Student: A cysteine sits on a strand in the middle of the binding site on our target, human Ragulator complex protein LAMTOR5.

The target sequence is: MEATLEQHLEDTMKNPSIVGVLCTDSQGLNLGCRGTLSDEHAGVISVLAQQAAKLTSDPTDIPVVCLESDNGNIMIQKHDGITVAVHKMAS

The starting minibinder, 78 residues long, is: SFANSTMFRVRFHEAKIGQTPEEIEAEVRKDLAEAGNNAVVRKVMTMDLGGRDYAAVFFTMEEDGRTRDYLEVFELRN

How do they meet?

Tutor: Nothing here has been measured, so every structure and every effect on binding is a computed prediction. That cysteine is the target's Cys66. The binder's first strand and the loop before it pair with the backbone of target Val64, Cys66 and Glu68, while its second and third strands face target helix residues, including Val47 and Leu55. Each mutant is made from the best design so far, the incumbent, and compared with it.

Student: What does T6Y do? The binder's loop residue Thr6 hydrogen-bonds to target Asp61 and pairs with the backbone of Val64.

Tutor: It ranks far lower, and no reliable bound structure emerges. Threonine's short hydroxyl-bearing side chain probably suits Asp61, whereas tyrosine holds its hydroxyl much farther out on a bulky ring.

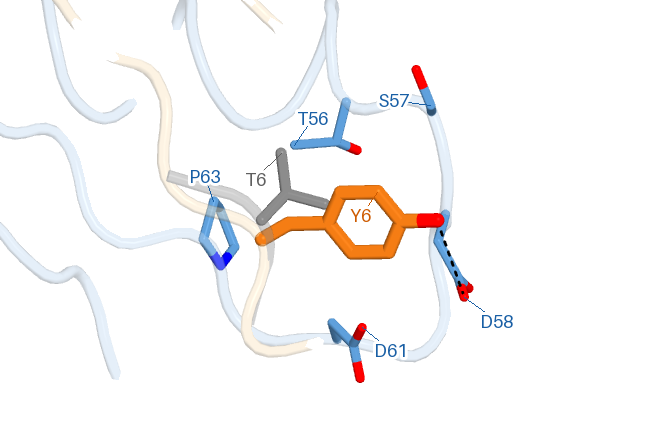
T6Y, with the old side chain gray, the new one orange, and target residues including Thr56, Asp61 and Pro63 blue. In every panel, a dashed line is a polar contact in that particular model; a bond that most other predictions lack is treated as absent in the text.

Student: On the binder's first strand, Met7 rests against target Cys66 and Met75. How about M7L?

Tutor: That is predicted to impair binding. Leu7 keeps Cys66 but touches target Val64 in place of Met75, and binder Met47 picks up target Gln51. A branched side chain may fit this strand surface less well than flexible methionine.

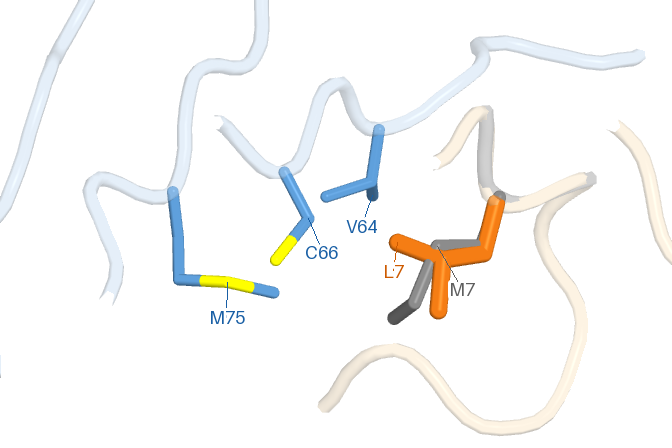
M7L beside target Val64, Cys66 and Met75.

Student: And M45L, on the second strand, where Met45 leans on target Leu55?

Tutor: The ranking is about level, so the incumbent stays. Leu45 only grazes target Gln51. Binder Ser5 gains target Pro63, while binder Arg11 loses Glu68. The contact between Met45 and Leu55 seems to be dispensable.

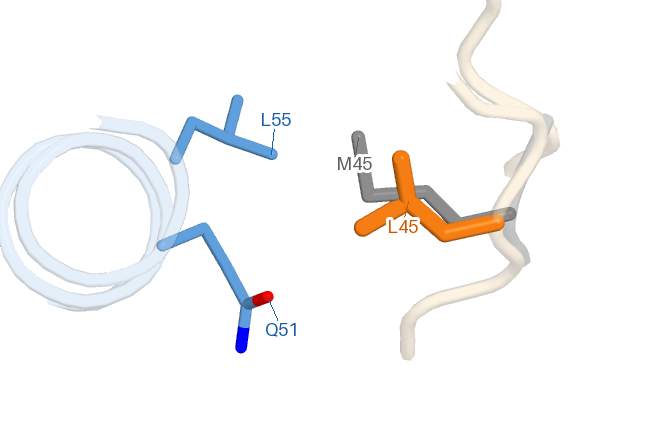
M45L with target Gln51 and Leu55.

Student: Ser5, in the binder's loop, hydrogen-bonds to the backbone of target Ile62. What happens with S5Y?

Tutor: The mutant ranks far lower and cannot be placed on the target with confidence. Serine can bond to a backbone at close range, where an aromatic ring probably lacks room.

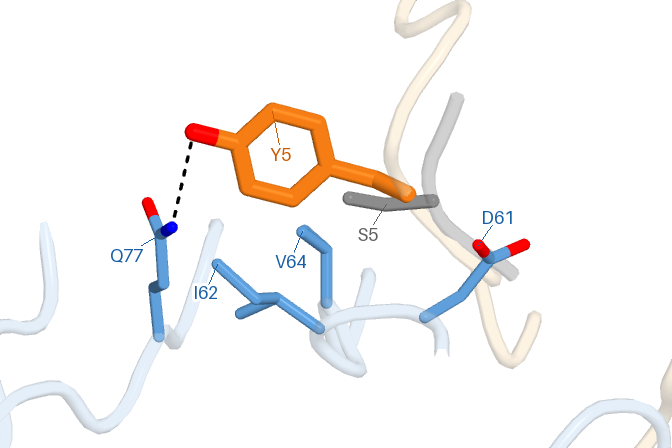
S5Y near target Asp61, Ile62, Val64 and Gln77.

Student: What about T6K/V10W? Thr6 bonds to target Asp61 and Val64, and first-strand Val10 touches target Leu67 while pairing with the Cys66 and Glu68 backbone.

Tutor: Together they are predicted to impair binding severely, leaving no dependable arrangement to inspect. Lysine may break the loop's hydrogen bonding, or tryptophan may crowd the paired strands, but their effects cannot be separated.

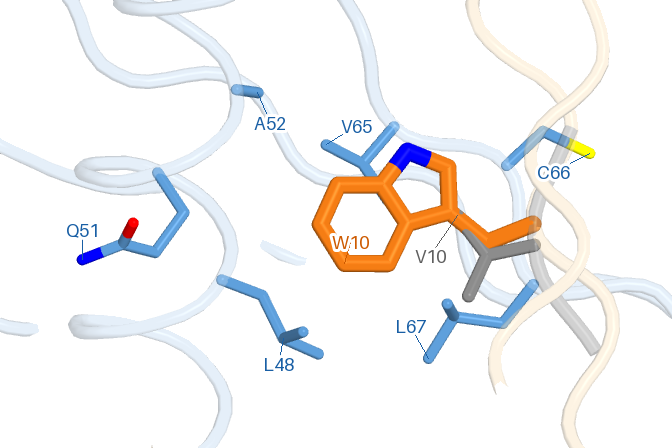
V10W amid target Leu48, Gln51, Ala52, Val65, Cys66 and Leu67.

Student: V57I/R68K alters the binder's third and fourth strands, at residues with no lasting target contact. Does it matter?

Tutor: It ranks much the same and is not kept. Neither new residue settles against the target. Binder Ser1 gains hydrogen bonding to target Gln77 and binder Phe12 meets Leu67, while binder Arg11 leaves Glu68. Both changes conserve their chemistry, which may be why they are tolerated.

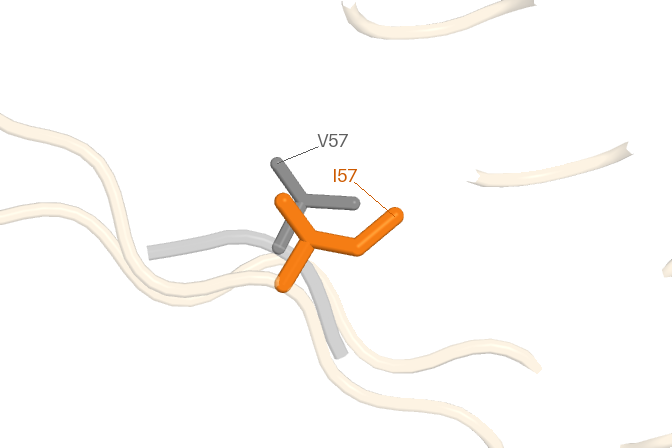
V57I, with no target residue near enough to be drawn.

Student: Take M7R/V10Y, replacing the binder methionine on target Cys66 and Met75 and the valine on Leu67.

Tutor: This one ranks lower. Arg7 forms a salt bridge with target Glu68, and Tyr10 retains Leu67 and the backbone bond to Glu68. But the binder shifts: its Thr6 now pairs with Cys66, and its loop loses the bonds to target Asp61 and Ile62. The new charge pair apparently cannot make up for the slipped pairing.

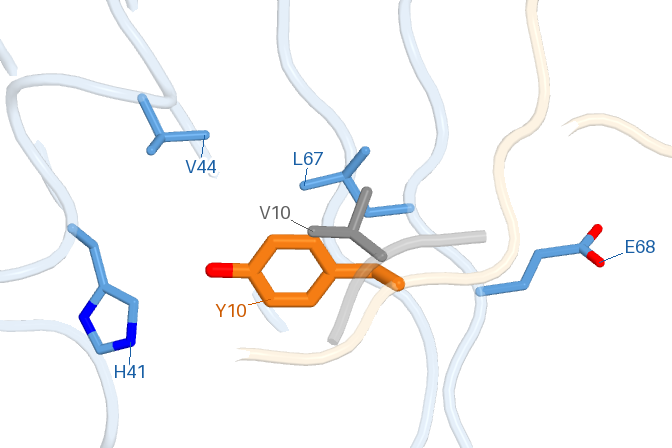
V10Y near target His41, Val44, Leu67 and Glu68, with the old binder overlaid on the new pose.

Student: And F8R/F12V on the first strand? Phe8 nestles among target Ala52, Leu55, Thr56 and Pro63, with backbone bonds to Val64 and Cys66. Binder Phe12 just brushes Leu48 and Leu67.

Tutor: It ranks far below the incumbent, with no trustworthy placement. Putting a charge into Phe8's largely nonpolar pocket is the likelier cause, although F12V could contribute.

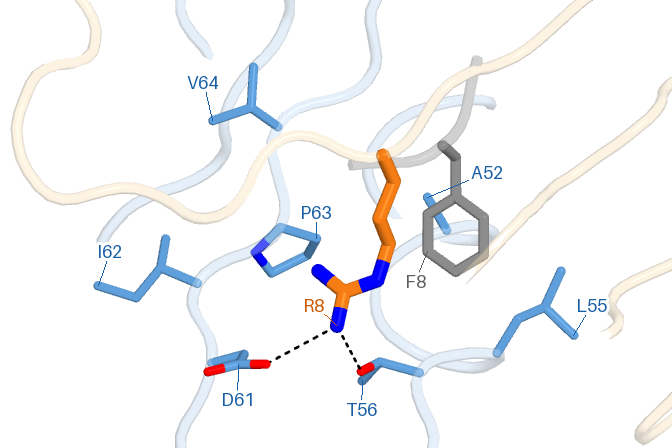
F8R among target Ala52, Leu55, Thr56 and Pro63.

Student: Next door, binder Arg9 lies against target Glu68. How does R9N fare?

Tutor: It is predicted to impair binding greatly, and the bound arrangement becomes uncertain. Asparagine lacks arginine's reach and positive charge near that glutamate, and it generally favors strands less. Either could matter, since the modest original contact hardly explains so large a drop.

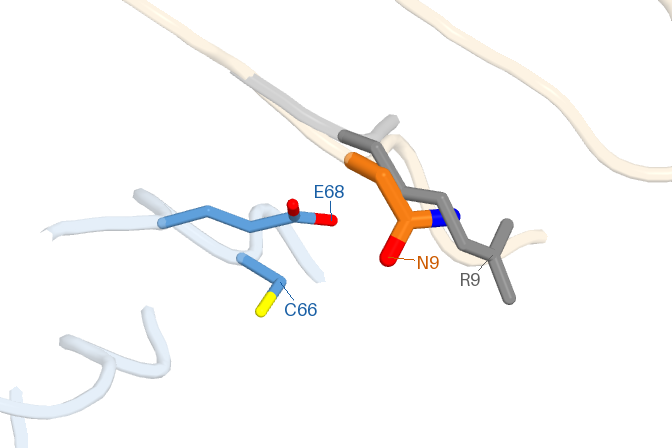
R9N beside target Cys66 and Glu68.

Student: Leu49, on the binder's second strand, touches target Val47. What does L49M do?

Tutor: It ranks higher and becomes the incumbent. Met49 spreads over target Val44, Val47 and Leu48. Its longer, unbranched side chain seems able to follow this hydrophobic face of the helix.

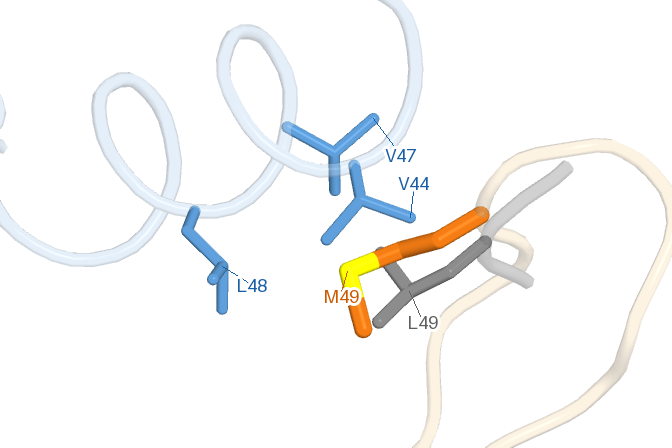
L49M against target Val44, Val47 and Leu48.

Student: In that design, first-strand Arg11 makes a salt bridge with target Glu68, and Phe12 sits on target Leu48. What about R11Q/F12I?

Tutor: The pair is predicted to improve binding, and both changes are carried forward with L49M. Gln11 hydrogen-bonds to Glu68, while Ile12 lies on target Leu67. A neutral partner appears sufficient for the glutamate, and isoleucine generally suits strands, but neither change can take the credit alone.

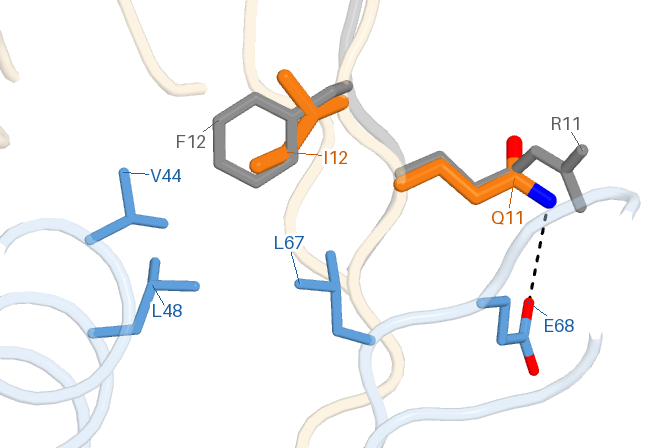
R11Q/F12I with target Val44, Leu48, Leu67 and Glu68.

Student: What does T6M do to the binder loop, where Thr6 still bonds to target Asp61 and Val64?

Tutor: The mutant ranks far lower, without a credible bound structure. Methionine has no hydroxyl to offer Asp61. Along with the tyrosine and lysine mutants, this suggests that the loop needs a short polar residue here.

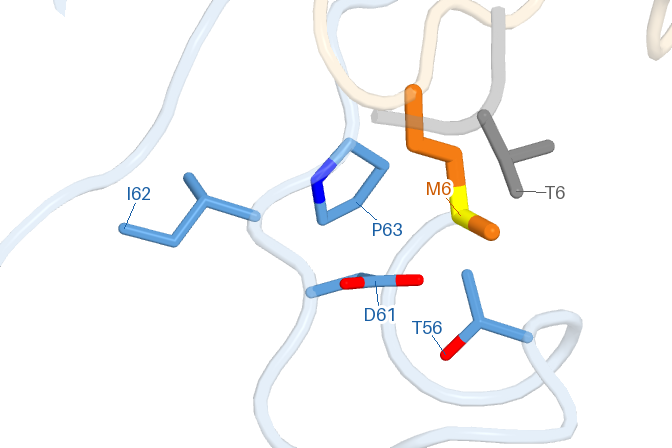
T6M near target Thr56, Asp61, Ile62 and Pro63.

Student: And M49L/E72D? Met49 covers target Val44, Val47 and Leu48, while Glu72, on the binder's fourth strand, has no stable target contact.

Tutor: That combination is predicted to impair binding sharply. Leu49 still touches the same helix residues, and Asp72 stays off the target. Binder Gln11 loses its hydrogen bond to Glu68 and Ile12 leaves Leu67, though binder Ser5, Met7 and Arg9 gain target Gln77, Met75 and Glu68, respectively. The losses may matter, but this mutant cannot show which change is responsible.

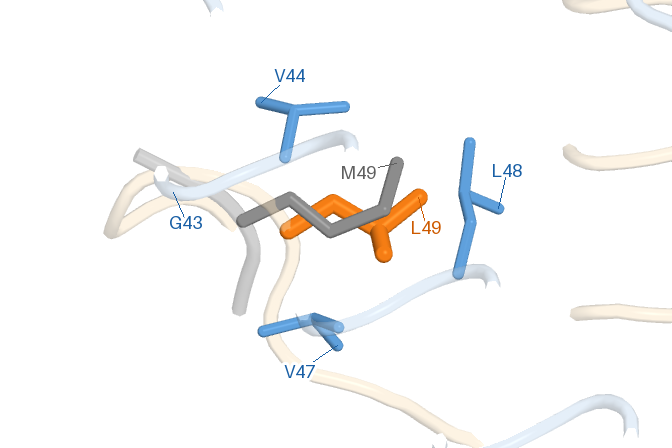
M49L beside target Gly43, Val44, Val47 and Leu48.

Student: Then what of M49L alone, starting from the same methionine contacts?

Tutor: It also ranks far lower, so the drop does not require E72D. Here Leu49 touches target Gly43 and Val47, and Gln11 again loses its bond to Glu68. Since leucine keeps the helix contacts in the double mutant and still fares poorly, methionine's advantage may lie in flexible fit more than simple reach.

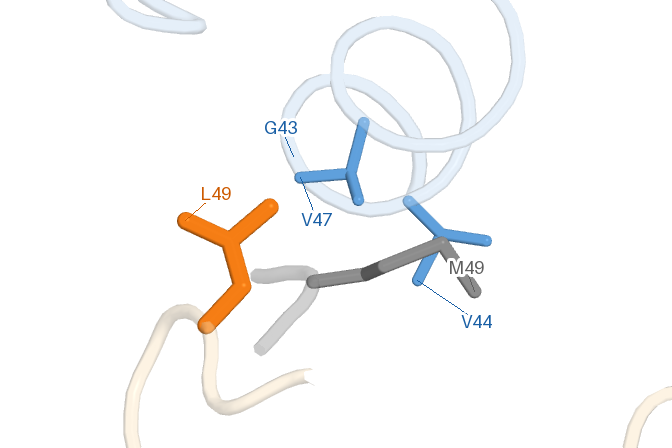
M49L near target Gly43, Val44 and Val47, with the old binder overlaid on the new pose.

Student: How about S5Y/M49F, changing the binder serine bonded to target Ile62 and the methionine on Val44, Val47 and Leu48?

Tutor: It falls far lower in the ranking, and its position on the target is unresolved. S5Y alone does the same to the starting design and could account for this, so we learn little about Phe49.

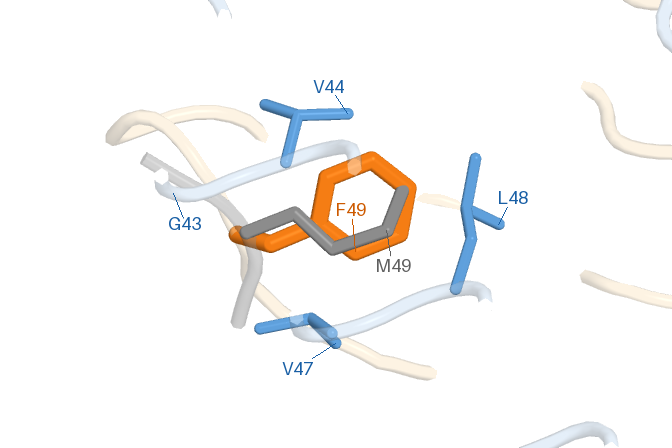
M49F with target Gly43, Val44, Val47 and Leu48.

Student: F8Y adds a hydroxyl to the binder ring lying among target Ala52, Leu55, Thr56 and Pro63. What follows?

Tutor: It is predicted to impair binding. Tyr8 preserves the backbone pairing and most of the pocket but loses Thr56, and binder Met49 loses target Val44, although binder Met7 gains Met75. The pocket probably prefers a wholly nonpolar ring, which also fits the arginine result.

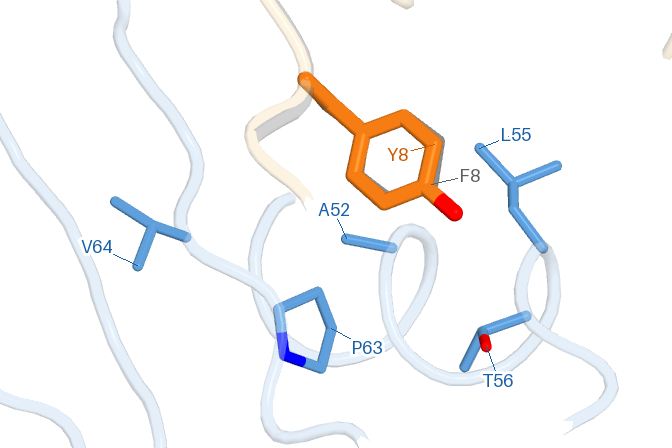
F8Y among target Ala52, Leu55, Thr56, Pro63 and Val64.

Student: On the binder's third strand, Phe58 presses against target Leu55. What about F58V?

Tutor: That ranks far lower, even though Val58 still touches Leu55. Binder Met45 loses Leu55 as binder Lys43 gains it, and Gln11 loses its bond to target Glu68. Binder Thr6 and Met7 pick up target Thr56 and Met75. The large ring may support the surrounding packing in a way valine cannot.

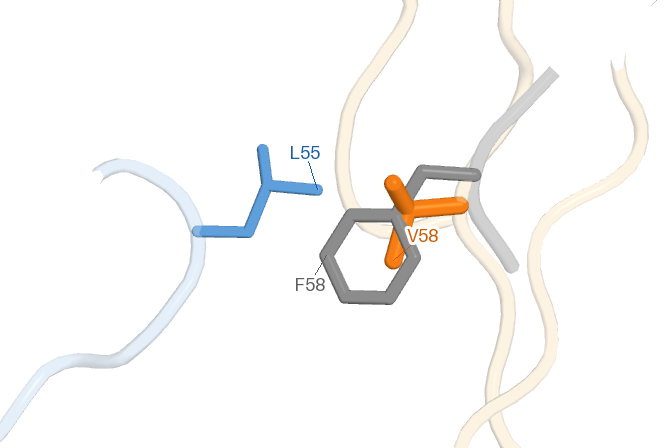
F58V beside target Leu55.

Student: And F58Y, at that same contact with target Leu55?

Tutor: This mutant ranks higher and replaces the incumbent. Tyr58 stays on Leu55, and binder Met47 gains target Val47. Keeping the ring probably preserves the support that valine lacks. No hydrogen bond from the new hydroxyl to the target appears, so the contacts only partly explain the gain.

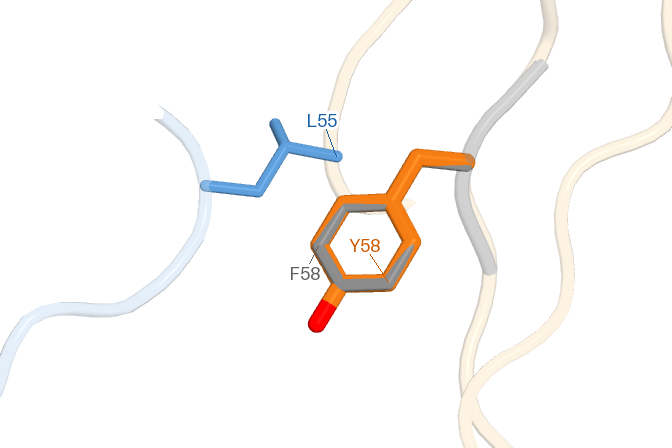
F58Y beside target Leu55.

Student: Which design is best overall?

Tutor: The one carrying R11Q/F12I/L49M/F58Y. It ranks far higher than the start, and its interface is predicted with confidence.

Its sequence is: SFANSTMFRVQIHEAKIGQTPEEIEAEVRKDLAEAGNNAVVRKVMTMDMGGRDYAAVYFTMEEDGRTRDYLEVFELRN

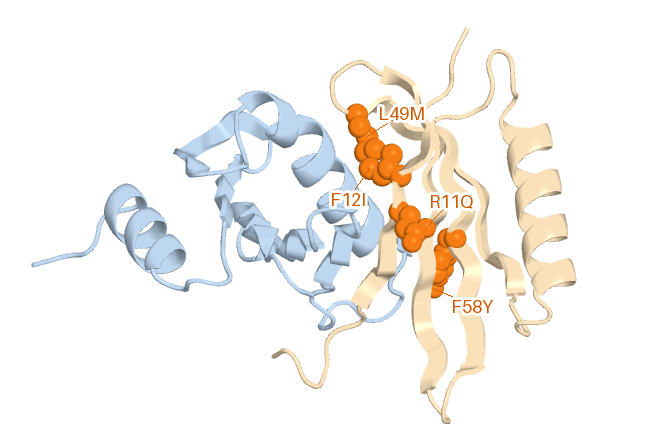
The whole final complex, with the target pale blue, the binder pale orange and the side chains that differ from the start as orange spheres.

Student: So what does this target want from a binder?

Tutor: The predictions favor backbone pairing along target Val64, Cys66 and Glu68, anchored by a loop with short hydroxyl residues: binder Ser5 for target Ile62, and Thr6 for Asp61. They favor phenylalanine at binder position 8, in the pocket formed by target Ala52, Leu55, Thr56 and Pro63. Around it, the best design keeps Met7, Arg9 and Val10, and uses Gln11 and Ile12 together to meet target Glu68 and Leu67.

Against the helix, the predictions favor flexible methionine at binder position 49, over target Val44, Val47 and Leu48, and an aromatic ring at position 58, preferably tyrosine, on Leu55. Binder position 45 tolerates leucine.

They argue against long or bulky residues at binder positions 5 and 6, added polarity at 8, asparagine at 9, leucine at 7 or 49, and shrinking 58 to valine. A new salt bridge is not expected to help binding if it comes with displaced strand pairing.